# Fitting a nanobody to the toxin RelE

How do you cover a patch of aromatic and aliphatic side chains without leaving the polar groups among them short of partners? That is the problem posed by this site on the addiction module toxin RelE from Flavobacteriaceae. Every verdict on binding here comes from a computed assessment of a modelled structure, and neither is measured.

Target: MNYKLKILPRAKFDLKEIAVWYDEEVQKGLGKRFLSSVKREMALVQKNPLFFQTKYDNNKTVLVRNFPYLIHYEIINSHIVVKAVLHTARSPKNYPK

Starting nanobody: QVKLEESGGGLVQAGRSLRLSCAASEHLDSSYVMGWFRQAPGKERESVAVIFWSGGFTSYADSVKGRFTISRDNAKKTLYLQMNSLKPEDTAVYYCAAINELNPRLVSWGQGTQVTVSS

Modelled complex:
């Protein structure tokens, strides 16, 4: 079964904001490294979509390798629906439903 | 606010090594990225090396890759920069920084330590 990736508008915004911030405020090129790590983690989820545990409601999380960010997603039919990308220290009040 | 205190700067001949230290006033958590930045006379301040407190991931400017190593000692709340094979173009004031990822406007800087590399 080949699951397709769907990145919701909020998650696209999160990814852009994080990548821009890393490049501008921390180190040039770090934003690209962050996005590459996100792409790598999503590819791993696509290969084994049920491997990761449900964490809250119907959502799963996966850590972006090397970065303190979690990708929040839900599996709906044959889609991996990415809802948000949030810092590991971010309050649960900011979590998607 | 985190207070940062750098040490270890000085005058050194090209090709030799120097180790910078940065002591933090409090324990940092996964909300921080720490790093070394430098500013040479007449140039903009640039990122040299960064380390994510969580996980220990590091990233280096191209100009220092393979020569500089950033590391940390969590028990001592200290960040290090090992600078090997120093070149005259490494001459700058080196700053330690702690950047809060949840509040990006919250950046703590040390006062800086001068590194001068002579030919």
């Amino acid at each position: 079964m080949n699951y397709k990736l769907k990145i919701l508008p909020r998650a696209k915004f999160d990814l852009k904001e994080i990548a821009v911030w890393y490049d501008e405020e921390v180190q040039k090129g770090l934003g690209k490294r962050f996005l590459s790590s996100v792409k790598r983690e999503m590819a791993l989820v696509q290969k084994n979509p049920l491997f990761f545990q449900t964490k809250y409601d119907n959502n799963k999380t996966v850590l972006v390798r090397n970065f303190p960010y979690l990708i929040h997603y839900e599996i709906i039919n044959s889609h991996i629906v990415v809802k948000a990308v949030l810092h590991t220290a971010r309050s649960p009040k900011n979590y998607p439903k | 606010q985190v207070k940062l205190e750098e040490s270890g700067g000085g005058l050194v001949q090209a090709g030799r090594s120097l180790r910078l230290s940065c002591a933090a006033s409090e324990h940092l958590d996964s909300s921080y990225v720490m790093g070394w930045f430098r500013q040479a006379p007449g140039k903009e301040r640039e990122s040299v090396a960064v380390i994510f407190w969580s996980g220990g991931f590091t990233s280096y400017a191209d100009s220092v890759k393979g020569r500089f190593t950033i590391s940390r000692d969590n028990a001592k709340k200290t960040l290090y920069l090992q600078m090997n094979s120093l070149k005259p173009e490494d001459t700058a004031v080196y700053y330690c920084a702690a950047i809060n990822e949840l509040n990006p406007r919250l950046v703590s800087w040390g006062q800086g330590t001068q590194v001068t590399v002579s030919s």

Numbering runs sequentially along each chain, without an antibody scheme, and mutations are always in the binder. At the start, CDR3 meets the target's helical W21 and Y22, along with H87 and A89. CDR2 lays F52 and F57 against the target's N66–P68 loop, while binder S47 and S59 hydrogen-bond to target Q27.

## CDR3 and the helix around target W21

What does T58P+I99P+N100K+L102Y do to the starting design?

Prediction: It ranks far lower. Binder I99 lay against target W21, and L102 against target H87 and A89. The mutant cannot be placed reliably, so distortion by the prolines is only a guess.

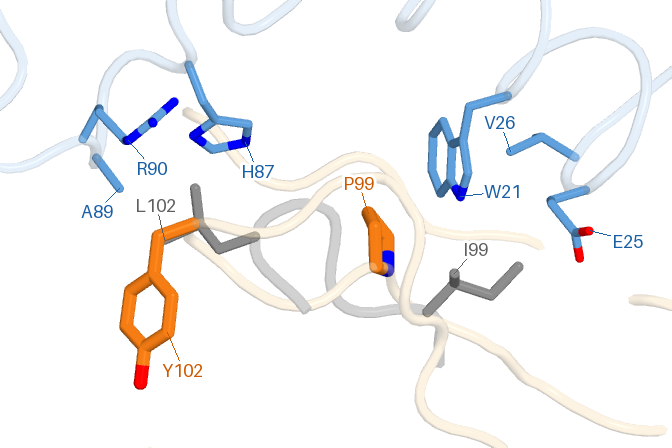
L102Y and I99P near target W21, H87 and A89, with old side chains gray, new ones orange and target residues blue. Here and below, any dashes link polar atoms that lie close in one sampled model; a bond that most other predictions lack is treated as absent in the text.

How does I99F+N100Y fare?

Prediction: This mutant ranks higher and becomes the working design. F99 keeps target W21 and also reaches E25 and V26, whereas Y100 finds no lasting partner. The broader ring at 99 is a plausible cause, though it is not tested alone.

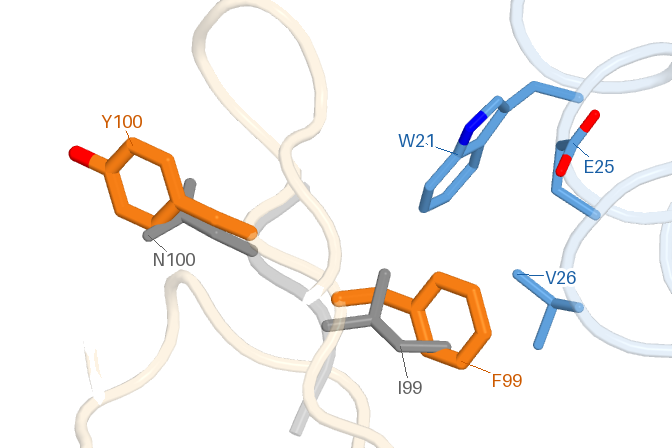
I99F+N100Y beside target W21, E25 and V26.

What about F52N+F57Y+F99L+E101Y?

Prediction: The result ranks far lower, with no dependable binding geometry. It gives up the F52 ring that covered target Y22, L30, F67 and P68, and the E101 carboxylate that hydrogen-bonded to target Y22 and H87. Either loss could matter.

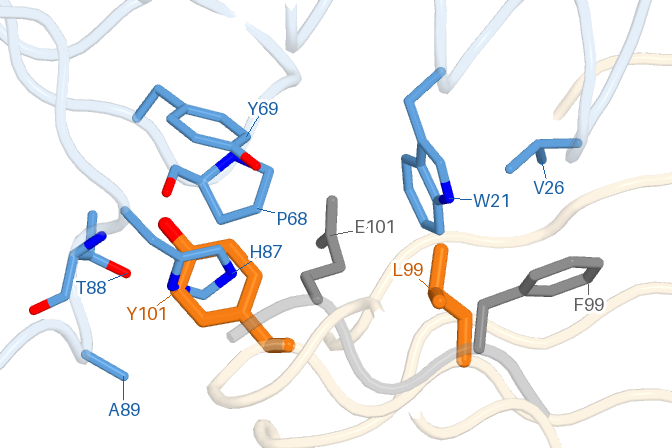
E101Y and F99L near target W21, V26 and H87, with the mutant laid onto the earlier design's pose.

Where would you place V33I+P104R?

Prediction: It ranks higher, and both mutations carry forward. Binder V33 only grazed target V26, but I33, one carbon larger, rests against W21, Y22 and V26. Binder R104 adds contact with target E17 and W21, including a backbone hydrogen bond to W21. The credit cannot be divided.

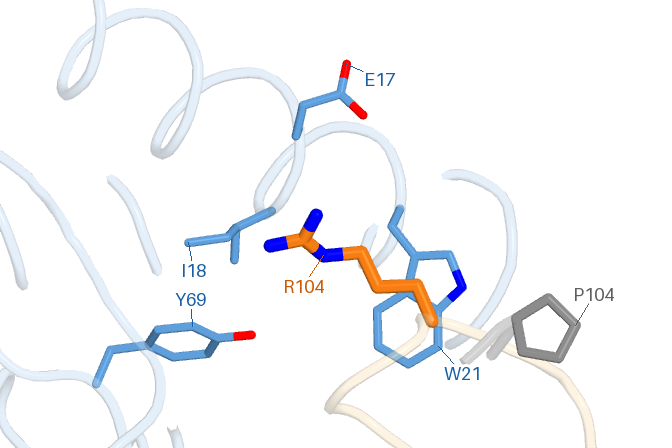
P104R near target E17 and W21, with the old binder laid onto the new pose.

## The hydrophobic patch around target Y22 and V26

What follows from I33T+F52Y+F57I+R104E?

Prediction: The mutant ranks far lower, and its placement is uncertain. T33 and Y52 bring hydroxyls to positions that made hydrophobic contacts, and E104 puts an acid where arginine met target E17. Each is a possible cost.

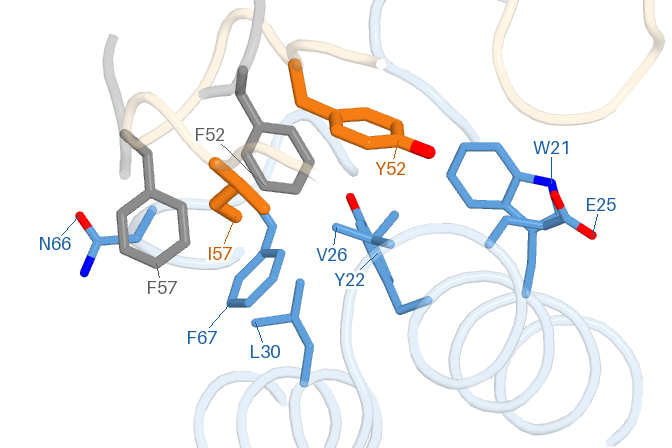
F52Y and F57I near target Y22, L30, N66 and F67.

How does I33V+F99I compare with the working design?

Prediction: Restoring these starting residues ranks lower. V33 loses target W21 and Y22, and I99 loses target E25. Binder R104 trades its earlier E17 packing and W21 hydrogen bond for a salt bridge to target E17 and a hydrogen bond to Y69. Together, the larger side chains seem to cover the helix better.

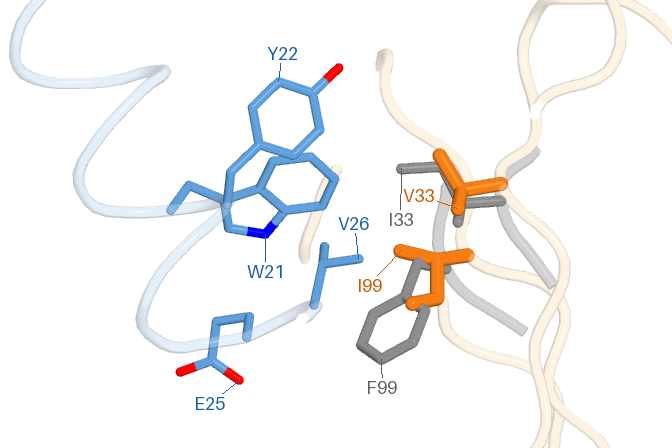
I33V+F99I beside target W21, Y22, E25 and V26.

And V50L+F52I, both in CDR2?

Prediction: This pair ranks far lower. L50 adds contact with target Q27, but I52 holds only target F67 and P68, losing Y22 and L30. Binder S47 and S59 each lose a backbone hydrogen bond. Isoleucine may be too short to span helix and loop, and leucine may crowd its neighbours.

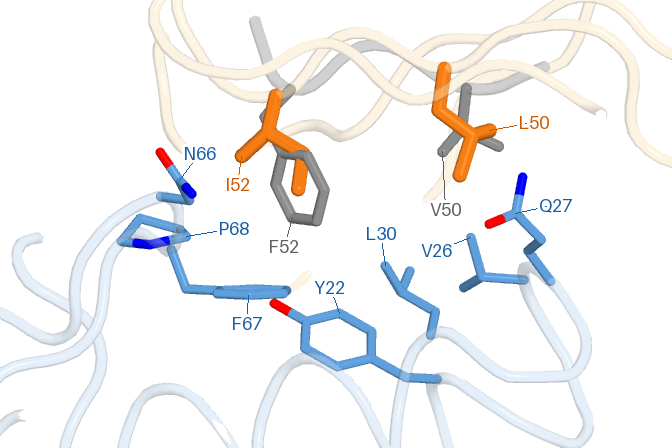
V50L+F52I among target Y22, V26, Q27, L30, F67 and P68.

## Around target H87 and W21

What would you expect of E101Q+R104P?

Prediction: It ranks far lower. Q101 still hydrogen-bonds to target Y22 but no longer packs against it, and P104 retains only packing with target W21. Glutamine is close to glutamate in shape, so the missing charge is one suspect.

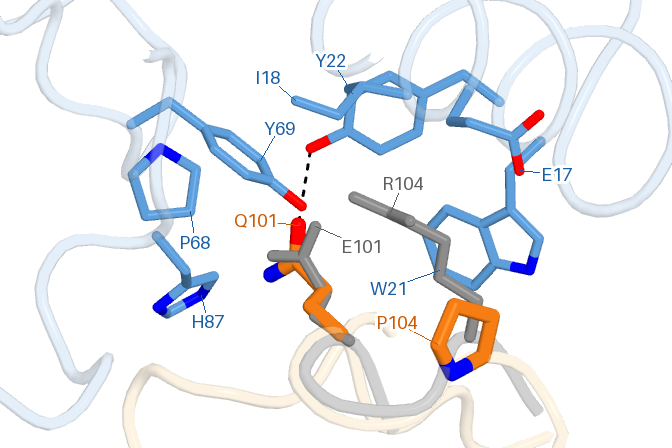
E101Q+R104P near target E17, W21, Y22 and H87.

Turning to CDR1, what does S30L+S31M do?

Prediction: The mutant ranks lower. Both serines brushed target H87. Now binder M31 rests on target A89, while binder L30 has no stable partner. Elsewhere, E101 gains target P68 and R104 loses target E17. These exchanges do not clearly explain the drop.

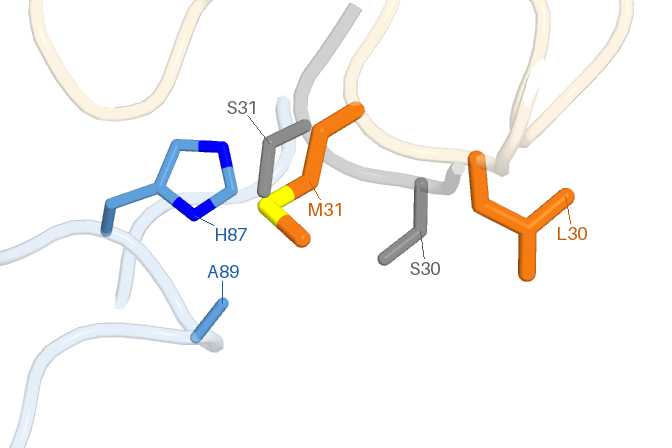
S30L+S31M beside target H87 and A89.

Where does E101Q+R104W land?

Prediction: Far lower in rank. W104 lies against target E17, I18 and W21 and hydrogen-bonds to Y69. Q101, however, exchanges packing with target Y22 and H87 for P68, and target L30 passes from binder F52 to F57. Added contacts at 104 do not rescue a mutant lacking the glutamate.

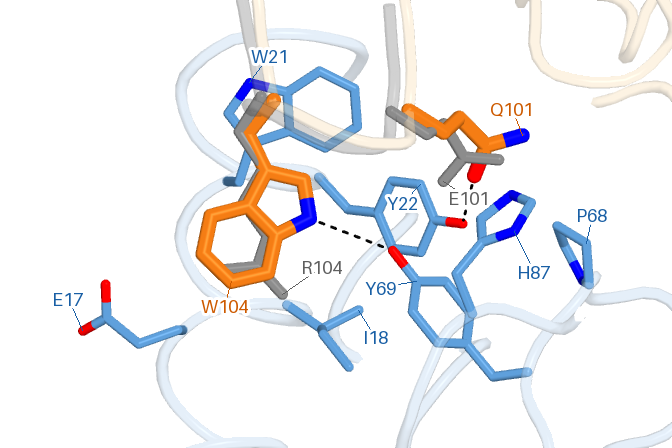
E101Q+R104W among target I18, W21, Y22, Y69 and H87.

## The CDR2 and CDR3 faces

How about F57L+S59N+F99P+E101R?

Prediction: This one ranks far lower and yields no trustworthy pose. It removes two contacting rings, replaces the serine that hydrogen-bonded to target Q27 and R33, and reverses the charge at 101. No single cause can be picked out.

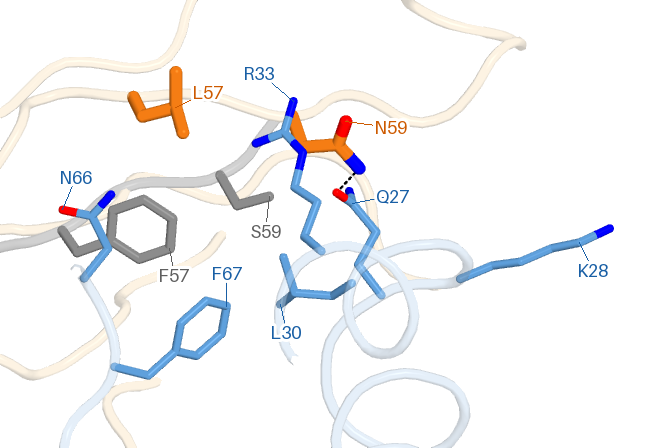
S59N and F57L near target Q27, R33, N66 and F67.

What happens with F99N+E101R?

Prediction: It too ranks far lower, without a reliable placement. Asparagine offers little hydrophobic surface where F99 covered target W21 and V26. Arginine, long and positive, probably cannot stand in for a carboxylate beside target Y22 and H87.

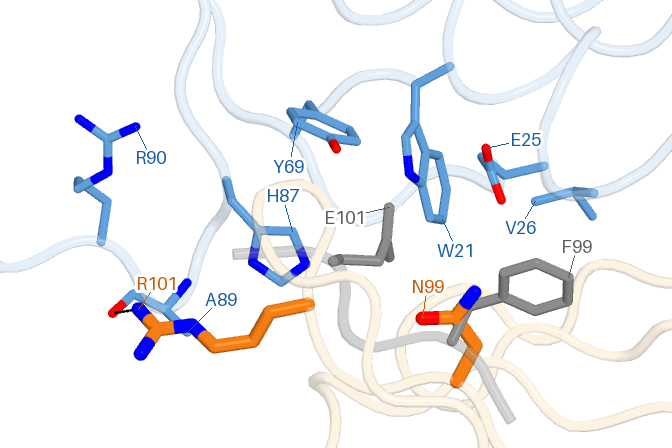
F99N+E101R near target W21, V26 and H87.

What does F57Y+R105A bring?

Prediction: It ranks about level, so the working design stays. Y57 keeps target N66 but loses R33 and F67, and binder K65 comes near the like-charged target R33. Position 105 skims target W21 with either side chain. The contacts do not show why these changes are tolerated.

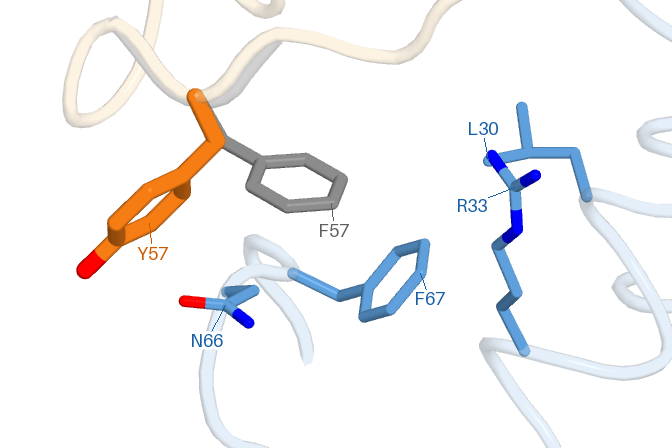
F57Y beside target R33, N66 and F67.

How would you rank E101A+R104N?

Prediction: The pair ranks far lower. A101 reaches only target W21, abandoning Y22 and H87, and N104 makes no persistent contact. Alanine cannot supply the side-chain hydrogen bond to target Y22, which probably contributes.

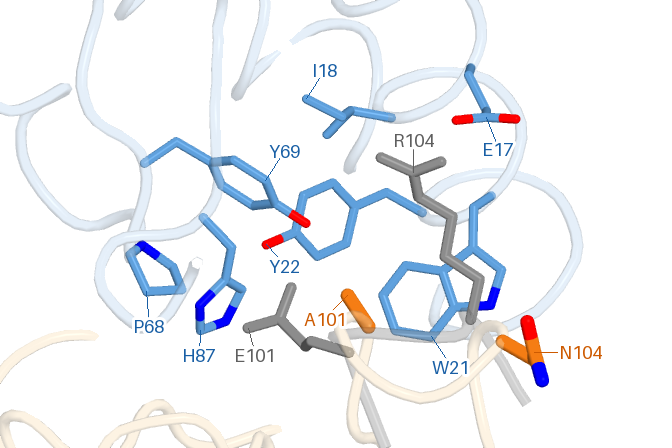
E101A+R104N near target E17, W21, Y22 and H87.

## The edge at target A89 and R90

What do you make of W53L+Y100N+L102I+R104P?

Prediction: It ranks higher and becomes the working design. I102 keeps target H87 and A89 and packs against R90, where leucine made a backbone hydrogen bond. P104 touches only target W21, and positions 53 and 100 have little or no contact before or after. Binder S54 gains target P68, while F99 loses target V26.

The source of the gain is unresolved. Still, R104P is tolerated here, which suggests that E101Q was the costly half of their earlier pairing.

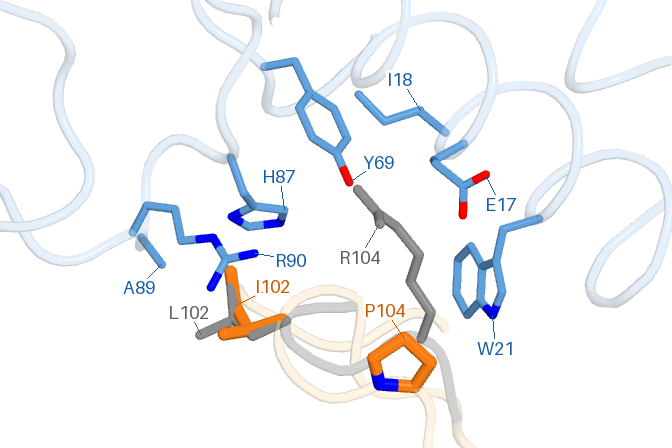
L102I and R104P near target W21, H87, A89 and R90.

Where does S31R+I33L+S59G+I102F fit?

Prediction: It ranks far lower. L33 and F102 keep their predecessors' partners, and R31 only grazes the target. G59, lacking a hydroxyl, loses the side-chain hydrogen bonds to target Q27 and R33. Binder E101 also loses its hydrogen bond to target H87, and F37 its contact with target V26. The missing polar bonds may explain the fall.

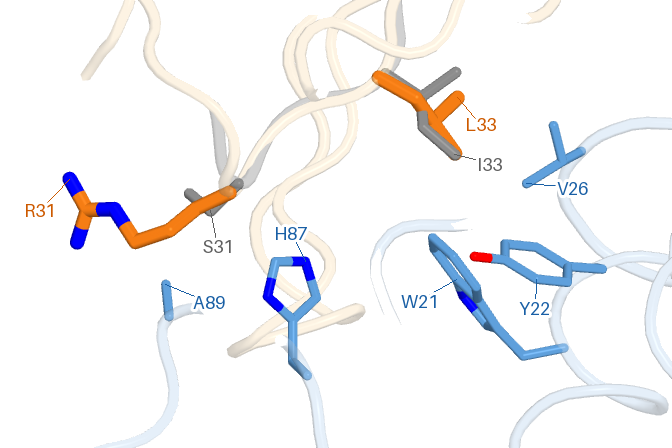
I33L and S31R near target W21, Y22, V26, H87 and A89.

## The whole interface

The best design comes from the W53L+Y100N+L102I+R104P mutant. With 100 and 104 back to their original residues, it amounts to V33I+W53L+I99F+L102I. It ranks far higher than the start, and its interface is confidently modelled.

Final nanobody: QVKLEESGGGLVQAGRSLRLSCAASEHLDSSYIMGWFRQAPGKERESVAVIFLSGGFTSYADSVKGRFTISRDNAKKTLYLQMNSLKPEDTAVYYCAAFNEINPRLVSWGQGTQVTVSS

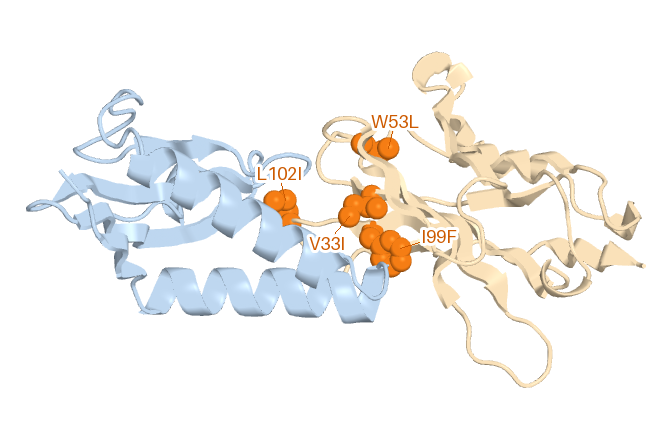
The final complex, with the target pale blue, the binder pale orange and side chains that differ from the start as orange spheres.

So what does RelE want? The predictions favor hydrophobic cover for target W21, Y22 and V26, supplied by binder I33, V50 and F99. They favor F52 bridging that helix to target F67 and P68, with an aromatic ring at binder 57 alongside. An aliphatic residue at 102 suits the target's H87–R90 edge, while 104 can be proline or arginine, depending on context.

Around this patch, they favor polar partners: binder E101 for target Y22 and H87, S47 for target Q27, and S59 for target Q27 and R33. Every mutant replacing F52, S59 or E101 ranks far lower, although each carries other mutations too. The predictions therefore argue against changing those residues and, more tentatively, against proline or a small polar side chain at 99, or paired hydrophobic residues at binder 30 and 31.